Q: What surface of the target does this nanobody cover? The target is Dromaiocalcin-1-like isoform X2, from Percomorphaceae.

Target sequence: MTCKELLVLVKEEKTWEEALVHCRTLEAKDPDKPVSAYENYKYDLATLLTDDDHEFAREKAQSATTDEIWTGLRYLAGSWLWVGGEDMNYKNIRECLSEGSCGTLPIEGDADYEIRSCEERRNFFCYRKP

Starting nanobody sequence: QVQLQESGGGLVQPGGSLRLSCAASGRTSTRFAMGWFRQAPGKGREFVASITGDDLIADYTDSVKGRFTISRDNAKNTMYLQMNNLKPEDTATYYCARSSNVYLSRREEDYRHWGQGTQVTVSS

Computed backbone of the complex, before any changes:
Amino acid sequence: MTCKELLVLVKEEKTWEEALVHCRTLEAKDPDKPVSAYENYKYDLATLLTDDDHEFAREKAQSATTDEIWTGLRYLAGSWLWVGGEDMNYKNIRECLSEGSCGTLPIEGDADYEIRSCEERRNFFCYRKP
Amino acid sequence: QVQLQESGGGLVQPGGSLRLSCAASGRTSTRFAMGWFRQAPGKGREFVASITGDDLIADYTDSVKGRFTISRDNAKNTMYLQMNNLKPEDTATYYCARSSNVYLSRREEDYRHWGQGTQVTVSS
């Protein structure tokens, strides 16, 4: 299975936290337990690591209804992190943003990410965890 | 990054006409709504007109309906505002803007990208 089959654009407008819950409640890992059980979720907000990940995500984003798409990138406890646990490795991340900052994939231009208030409502990417 | 540049402003007598243009450049999608806002001295910025990207459905504030026509040429990445029967109260700096969404909005906060503005002065 290629990574192209793992990424899902959700064309609903949600805050970052609402989007996280949406992705994590799509499908239980263990169908005999509730999807809300500890780490019992197949999908999460998307982690985009490679140039190929970003190119594929930008292709999927062409049907979006918002101009930027929530990803799993979050500023938390003084650090940028992917909610899936991968280390953030973007270079030249913008400084000067405060708590409550979350990452998007912009559908226009060549930027790999933008930093926005987590309270804004946007389409979002869920991806199936490996 | 989307960049917007207005042109076509100027000085015109009451009853006259002007056509404003807004050229969009950079890597941009034509699917997102665009709009015109204006700001008179001492006032807040107010909605004038907006237009969708795909089906070119337009919306206008009441004071300009029937006199102004918004249009869009997606092949040229350019939006237009044809302003006819201009009145002194139309005097303002006019701004083009691109929405963060495909849906029409009259709300300034729903527009992420803005031009620098072009002055329209209607004076006898």
């Amino acid at each position: 299975m290629t990574c192209k089959e793992l990424l899902v654009l959700v064309k609903e407008e949600k805050t970052w936290e609402e989007a996280l819950v949406h992705c994590r409640t799509l499908e239980a890992k263990d169908p005999d337990k509730p999807v809300s059980a500890y780490e019992n979720y197949k999908y999460d907000l998307a982690t985009l690591l490679t140039d190929d990940d970003h190119e594929f995500a930008r292709e999927k984003a062409q049907s979006a209804t918002t101009d930027e798409i929530w990803t799993g990138l979050r500023y938390l406890a003084g650090s940028w992190l992917w909610v899936g646990g991968e280390d953030m490795n973007y270079k030249n991340i913008r400084e000067c943003l405060s708590e409550g900052s979350c990452g998007t994939l912009p559908i226009e231009g060549d930027a790999d990410y933008e930093i926005r208030s987590c309270e804004e409502r946007r389409n979002f990417f869920c991806y199936r965890k490996p | 990054q989307v960049q917007l540049q207005e042109s076509g402003g100027g000085l015109v007598q009451p009853g006259g006409s002007l056509r404003l243009s807004c050229a969009a450049s950079g890597r941009t999608s034509t699917r997102f709504a665009m709009g015109w806002f204006r700001q008179a001295p001492g006032k807040g910025r107010e909605f004038v007109a907006s237009i969708t990207g795909d089906d070119l459905i337009a919306d206008y504030t009441d004071s300009v309906k029937g006199r102004f026509t918004i249009s869009r040429d997606n092949a040229k990445n350019t939006m237009y505002l044809q302003m006819n029967n201009l009145k002194p109260e139309d005097t303002a700096t006019y701004y083009c803007a691109r929405s963060s969404n495909v849906y029409l909005s009259r709300r300034e906060e729903d527009y992420r990208h803005w031009g620098q503005g072009t002055q329209v002065t209607v004076s006898s």

A: It covers a patch made mostly of loops, where the target's acidic Glu13, Asp67, Glu108 and Glu120 sit alongside Arg116, Arg121 and Arg122. The binder reaches it with CDR1, through positions 27 to 32, and CDR3, through positions 98 to 112. Numbering is sequential along each chain and follows no antibody scheme. Every structure here, like every gain, loss or tie, is a computed estimate rather than a measurement.

Q: Each candidate alters the best binder so far, the baseline. What does Tyr103Arg do?

A: The modelled interaction gets stronger, and this becomes the baseline. The CDR3 tyrosine only grazes target Glu13 and Thr65, whereas arginine forms a salt bridge with Glu13. Pairing a long, positive side chain with that acid probably explains the gain.

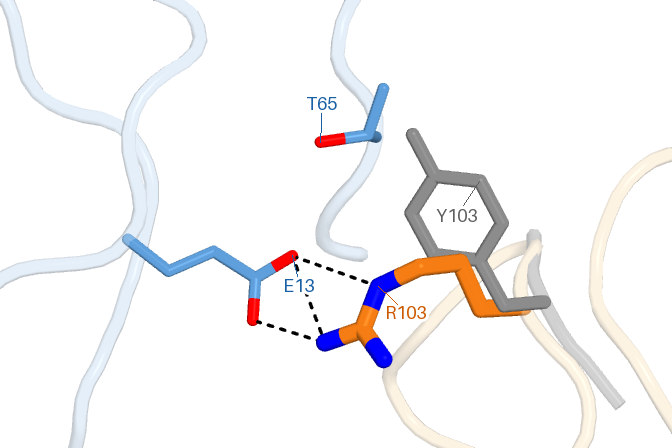
Tyr103Arg is shown with target Glu13 and Thr65, with the old side chain gray, the new one orange and target residues blue. These views use one predicted model apiece and draw its polar contacts as dashes; a bond that most other predictions lack is treated as absent in the text.

Q: What about Asn101Tyr + Val102Thr, in the same loop?

A: The modelled interaction gets much stronger, and both changes carry forward. Binder Asn101 hydrogen-bonds to target Glu13; the tyrosine instead rests against target Glu13 and Thr66 and hydrogen-bonds to the backbone of Arg121. Threonine keeps valine's packing and backbone hydrogen bond with target Thr65. The new contacts are the tyrosine's, but the gain belongs to the pair.

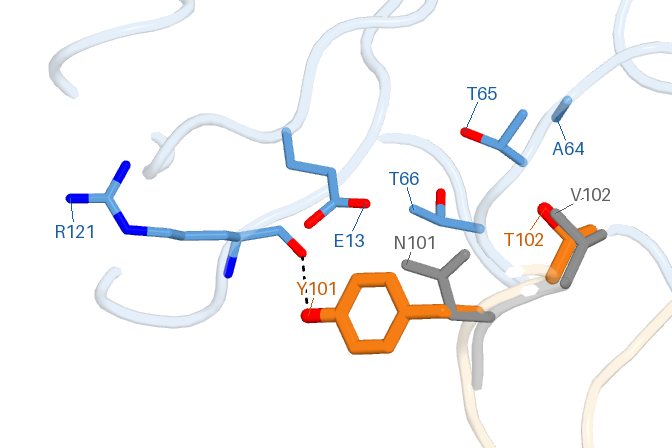
Asn101Tyr + Val102Thr is shown with target Glu13, Ala64, Thr65, Thr66 and Arg121.

Q: How does Arg103Val fare?

A: It makes the modelled interaction much weaker. Arginine both lies against target Glu13 and pairs with its charge. Valine, short and uncharged, keeps no lasting contact with the target.

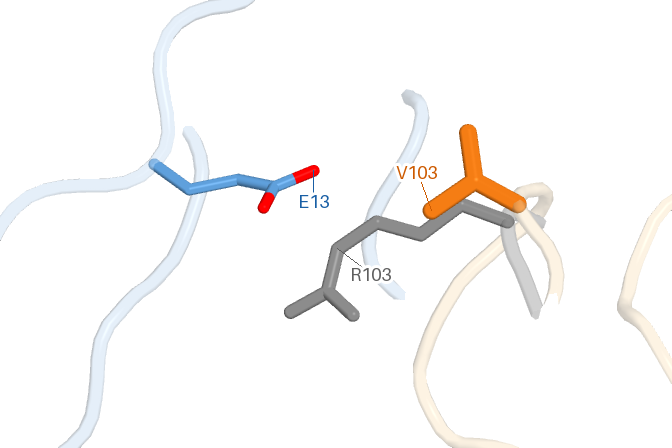
Arg103Val is shown with target Glu13.

Q: And Ser100Arg, also in CDR3?

A: The predicted interaction weakens. The backbone hydrogen bond to target Asp67 survives, but serine's side-chain bond to it goes. Arginine lies against target Asp67 and Glu120 and forms a salt bridge with the latter, yet also approaches target Arg122. Repulsion there may outweigh the new pairing.

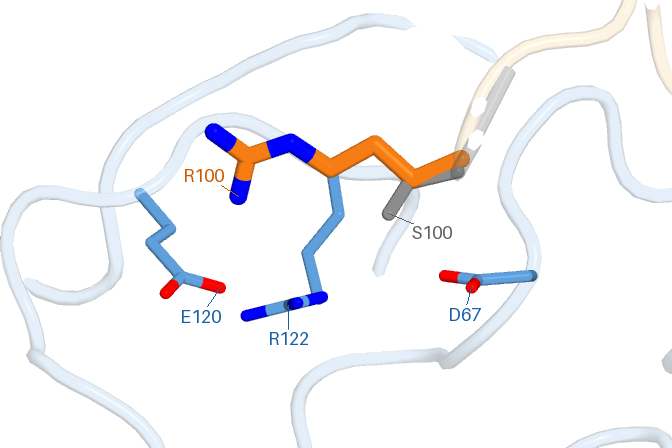
Ser100Arg is shown with target Asp67, Glu120 and Arg122.

Q: Over in CDR1, what happens with Arg31Tyr?

A: The modelled interaction gets weaker. Arginine hydrogen-bonds to the backbone of target Gln62 and Ala64, while tyrosine finds no stable partner. Binder Thr28 also loses its bond to target Glu108. Arginine's spread of hydrogen-bond donors seems well suited to the backbone at this helix end.

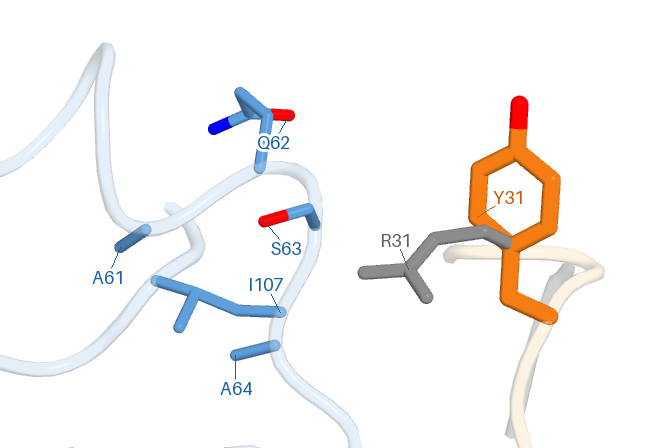
Arg31Tyr is shown with target Ala61, Gln62, Ser63, Ala64 and Ile107.

Q: What comes of Arg27Gln + Arg103Ile?

A: A much weaker modelled interaction. Binder position 27 only brushes target Glu108 with either residue, but isoleucine at 103 gives up the salt bridge and packing with target Glu13. A new backbone hydrogen bond between binder Thr28 and target Glu108 does not compensate. The loss resembles Arg103Val, though Arg27Gln may contribute.

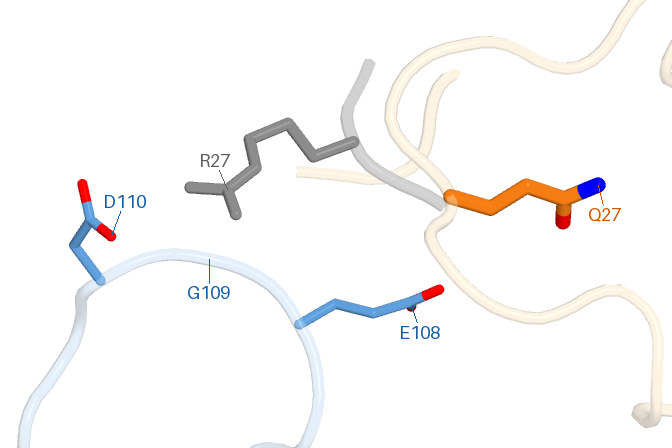
Arg27Gln is shown with target Glu108, Gly109 and Asp110.

Q: How about Tyr101Lys + Arg112Lys?

A: The predicted interaction is far weaker. In the baseline, binder Tyr101 touches target Glu13, Thr66 and Arg121, while binder Arg112 forms salt bridges with target Asp67, Glu68 and Glu120, despite the nearby Arg116 and Arg122. The candidate cannot be placed reliably, so what either lysine does is unknown.

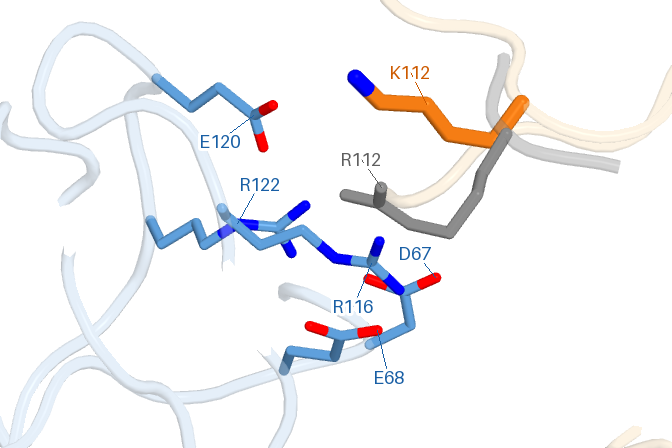
Arg112Lys is shown with target Asp67, Glu68, Arg116, Glu120 and Arg122.

Q: What does Ser100Ile do?

A: The modelled interaction is about the same, so the baseline keeps serine. Isoleucine retains the backbone bond to target Asp67 and replaces the side-chain hydrogen bond with packing, while binder Thr28 loses its bond to target Glu108. Serine's hydroxyl therefore looks replaceable.

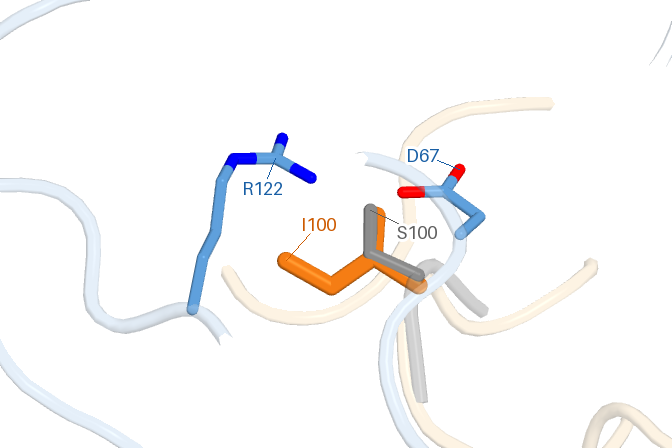
Ser100Ile is shown with target Asp67 and Arg122.

Q: And Phe32His + Tyr101Ser?

A: Together they weaken the modelled interaction greatly, and no dependable arrangement emerges. The baseline's Phe32, in CDR1, sits against target Thr66, Asp67 and Ile107, and its Tyr101 also leans on Thr66. A more polar ring and a much smaller side chain plausibly undermine that packing, in unknown shares.

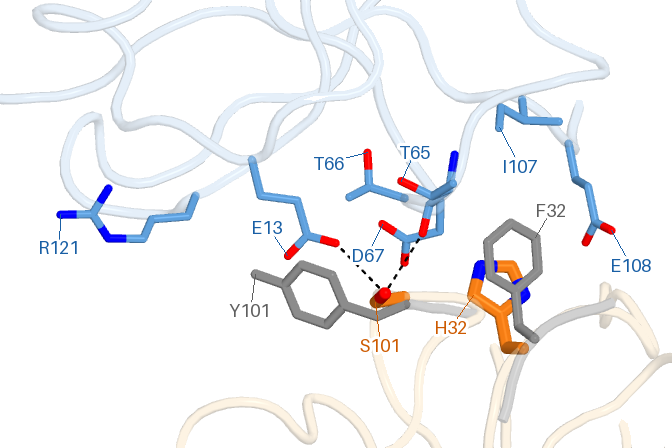
Phe32His + Tyr101Ser is shown with target Glu13, Thr65, Thr66, Asp67, Ile107, Glu108 and Arg121.

Q: What about Phe32His + Ser100Thr?

A: Again the modelled interaction is much weaker, with no trustworthy placement. Both original residues contact target Asp67. Since binder position 100 tolerates isoleucine, which branches like threonine, suspicion falls on the histidine, but this pair does not isolate it.

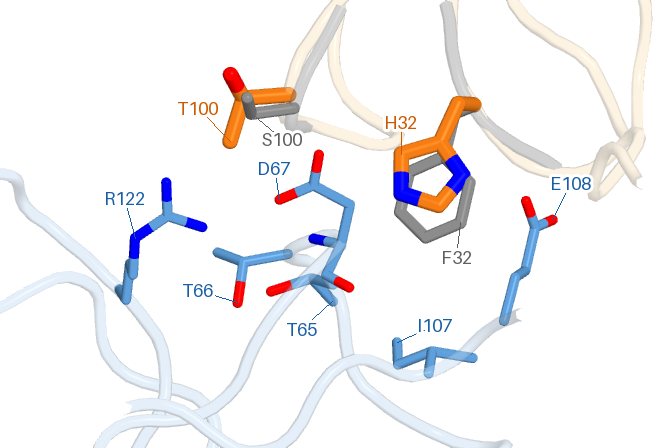
Phe32His + Ser100Thr is shown with target Thr65, Thr66, Asp67, Ile107, Glu108 and Arg122.

Q: How does Thr28Met + Arg98Gly turn out?

A: The predicted strength is essentially unchanged, and the baseline stays. Target Glu108 loses its hydrogen bonds with binder Thr28 and Ser29 and its salt bridge with binder Arg98, and neither new residue makes a lasting contact. The contacts do not explain the tie, though it suggests these bonds add little overall.

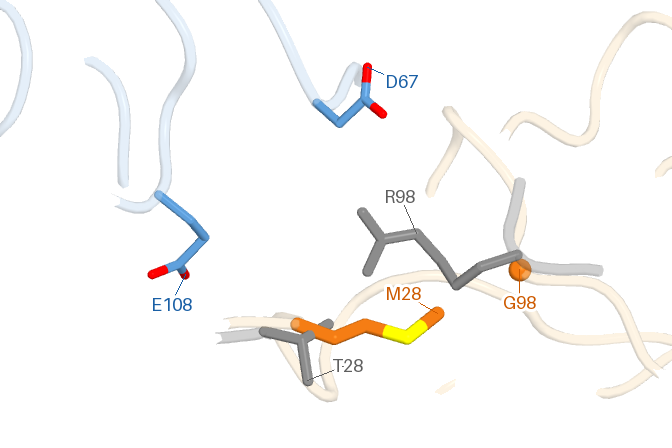
Thr28Met + Arg98Gly is shown with target Asp67 and Glu108.

Q: What happens with Arg103Tyr, which restores the starting residue?

A: The modelled interaction gets much weaker. The salt bridge to target Glu13 is no longer possible, and the binder's position becomes uncertain. Arginine evidently still matters with the binder's Tyr101 and Thr102 in place.

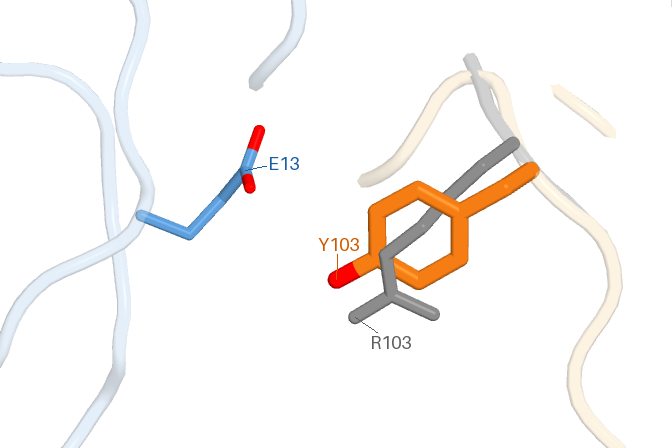
Arg103Tyr is shown with target Glu13.

Q: And Ser100Phe?

A: That weakens the modelled interaction. Phenylalanine keeps only the backbone bond to target Asp67. It offers neither serine's side-chain hydrogen bond nor isoleucine's packing, which may be why it trails both.

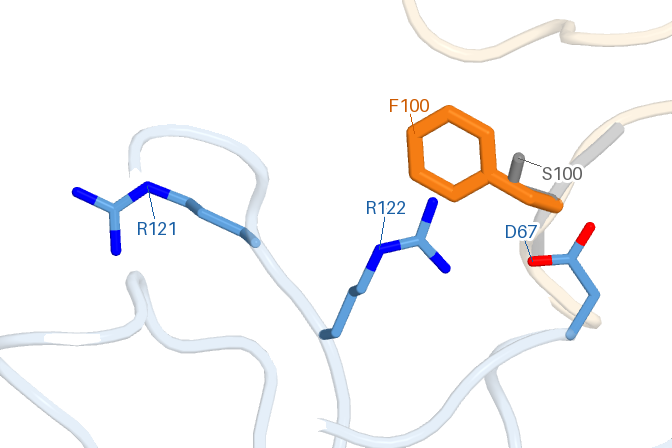
Ser100Phe is shown with target Asp67, Arg121 and Arg122.

Q: What is the result of Arg27Glu + Arg98Asn?

A: The predicted interaction becomes far weaker, without a reliable structure. In the baseline, binder Arg27 skims target Glu108 and binder Arg98 pairs with it. Losing Arg98 is tolerated in Thr28Met + Arg98Gly, so the lost bridge alone is a poor explanation. The larger shift toward negative charge beside an acidic loop may matter.

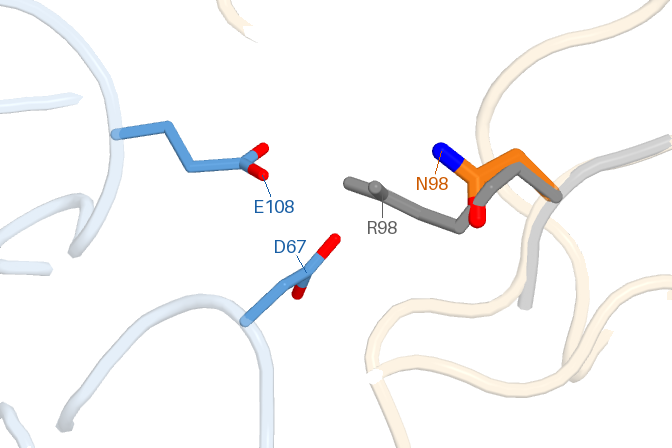
Arg98Asn is shown with target Asp67 and Glu108, with the candidate laid onto the baseline's pose.

Q: What about Ser29Ala + Leu104Asn?

A: The modelled interaction gets stronger, making this the new baseline. Binder position 29 keeps its backbone hydrogen bond with target Glu108, and position 104 has no persistent contact before or after. Elsewhere, binder Arg31 gains a bond to the backbone of target Ala61. The effect may be indirect, through loop shape, and cannot be assigned to either change.

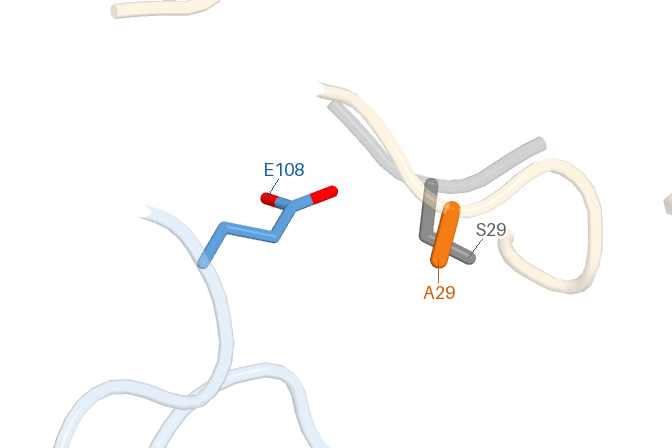
Ser29Ala is shown with target Glu108.

Q: How does Ala29Ser + Ser100Arg compare with that?

A: Its modelled interaction is much weaker. Binder position 29 still bonds to target Glu108, but binder Arg31 loses its bond to target Ala61. Arginine at 100 again trades serine's side-chain bond for a salt bridge with target Glu120, close to the positive Arg122. Both changes may carry a cost.

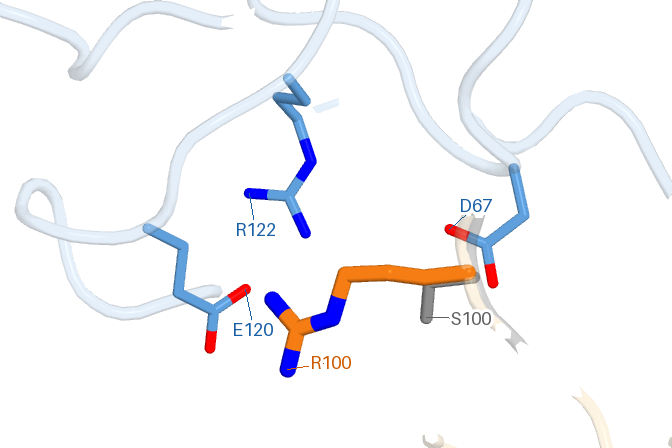
Ser100Arg is shown with target Asp67, Glu120 and Arg122.

Q: And Ser100Asp + Arg103Tyr?

A: The predicted interaction weakens sharply. Aspartate forms a salt bridge with target Arg122 but sits near the target's negative Asp67 and Glu120. Tyrosine touches and hydrogen-bonds to target Glu13 without pairing charges, and binder Thr102 loses its backbone bond to target Thr65. The mixed charges around binder position 100 seem awkward for either sign, although Arg103Tyr alone could account for a large loss.

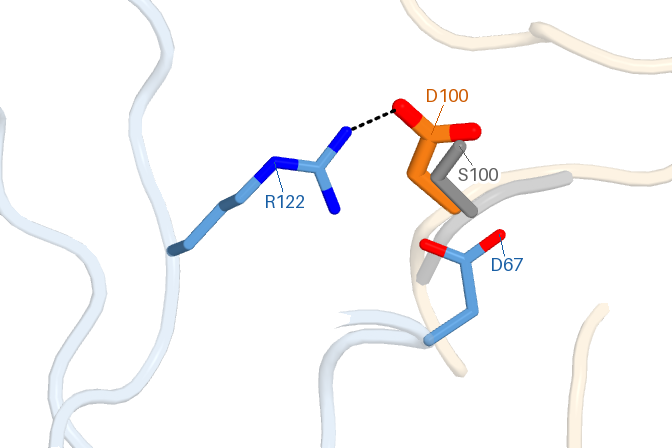
Ser100Asp is shown with target Asp67 and Arg122.

Q: What does Ser100His + Thr102Asp do?

A: It leaves the modelled interaction much weaker. Histidine keeps the hydrogen bonds to target Asp67, and aspartate keeps the contacts with target Thr65, while binder Arg103 stops resting against target Glu13. So small a difference in contacts does not readily explain so large a drop.

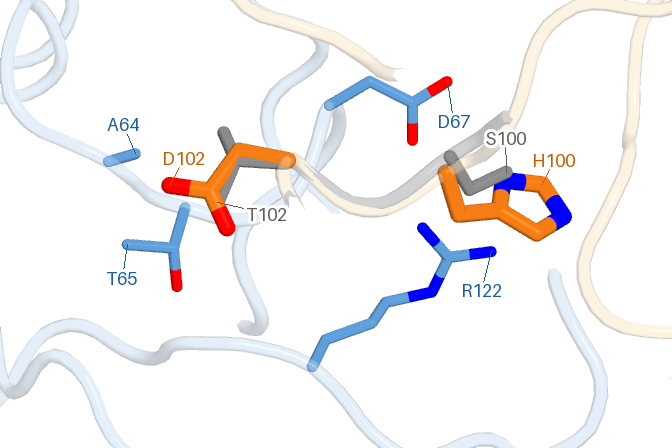
Ser100His + Thr102Asp is shown with target Ala64, Thr65, Asp67 and Arg122.

Q: Which design comes out best overall?

A: The one carrying Ser29Ala + Asn101Tyr + Val102Thr + Tyr103Arg + Leu104Asn. Its modelled interaction is much stronger than the starting nanobody's, and its interface is predicted with moderate confidence.

Its sequence is: QVQLQESGGGLVQPGGSLRLSCAASGRTATRFAMGWFRQAPGKGREFVASITGDDLIADYTDSVKGRFTISRDNAKNTMYLQMNNLKPEDTATYYCARSSYTRNSRREEDYRHWGQGTQVTVSS

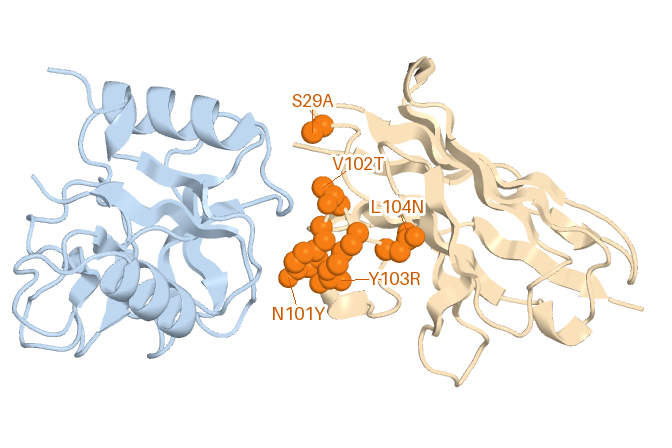
The whole final complex is shown with the target pale blue, the binder pale orange and side chains that differ from the start as orange spheres.

Q: So what does this target want from a binder?

A: In CDR3, the predictions favor arginine at 103 to pair with target Glu13. They also favor Tyr101 and Thr102 together, with the ring against target Glu13 and Thr66 and the threonine's backbone bonded to target Thr65. Binder position 100 bonds through its backbone to target Asp67 and does equally well with serine or isoleucine. Binder Arg112 pairs with that same acid, though its own contribution is not isolated.

In CDR1, they favor Arg31 for bonding to the target backbone around Gln62, and probably Phe32 for packing against target Thr66, Asp67 and Ile107. Binder Ala29 and Asn104 help as a pair, while the bonds from binder Thr28 and Arg98 to target Glu108 appear more dispensable.

The predictions argue against replacing binder Arg103 or Arg31 with the neutral residues tried, and against charged or aromatic side chains at 100. On the less direct evidence of paired changes, they also discourage giving up Phe32 or Tyr101, or adding acids against this largely acidic surface.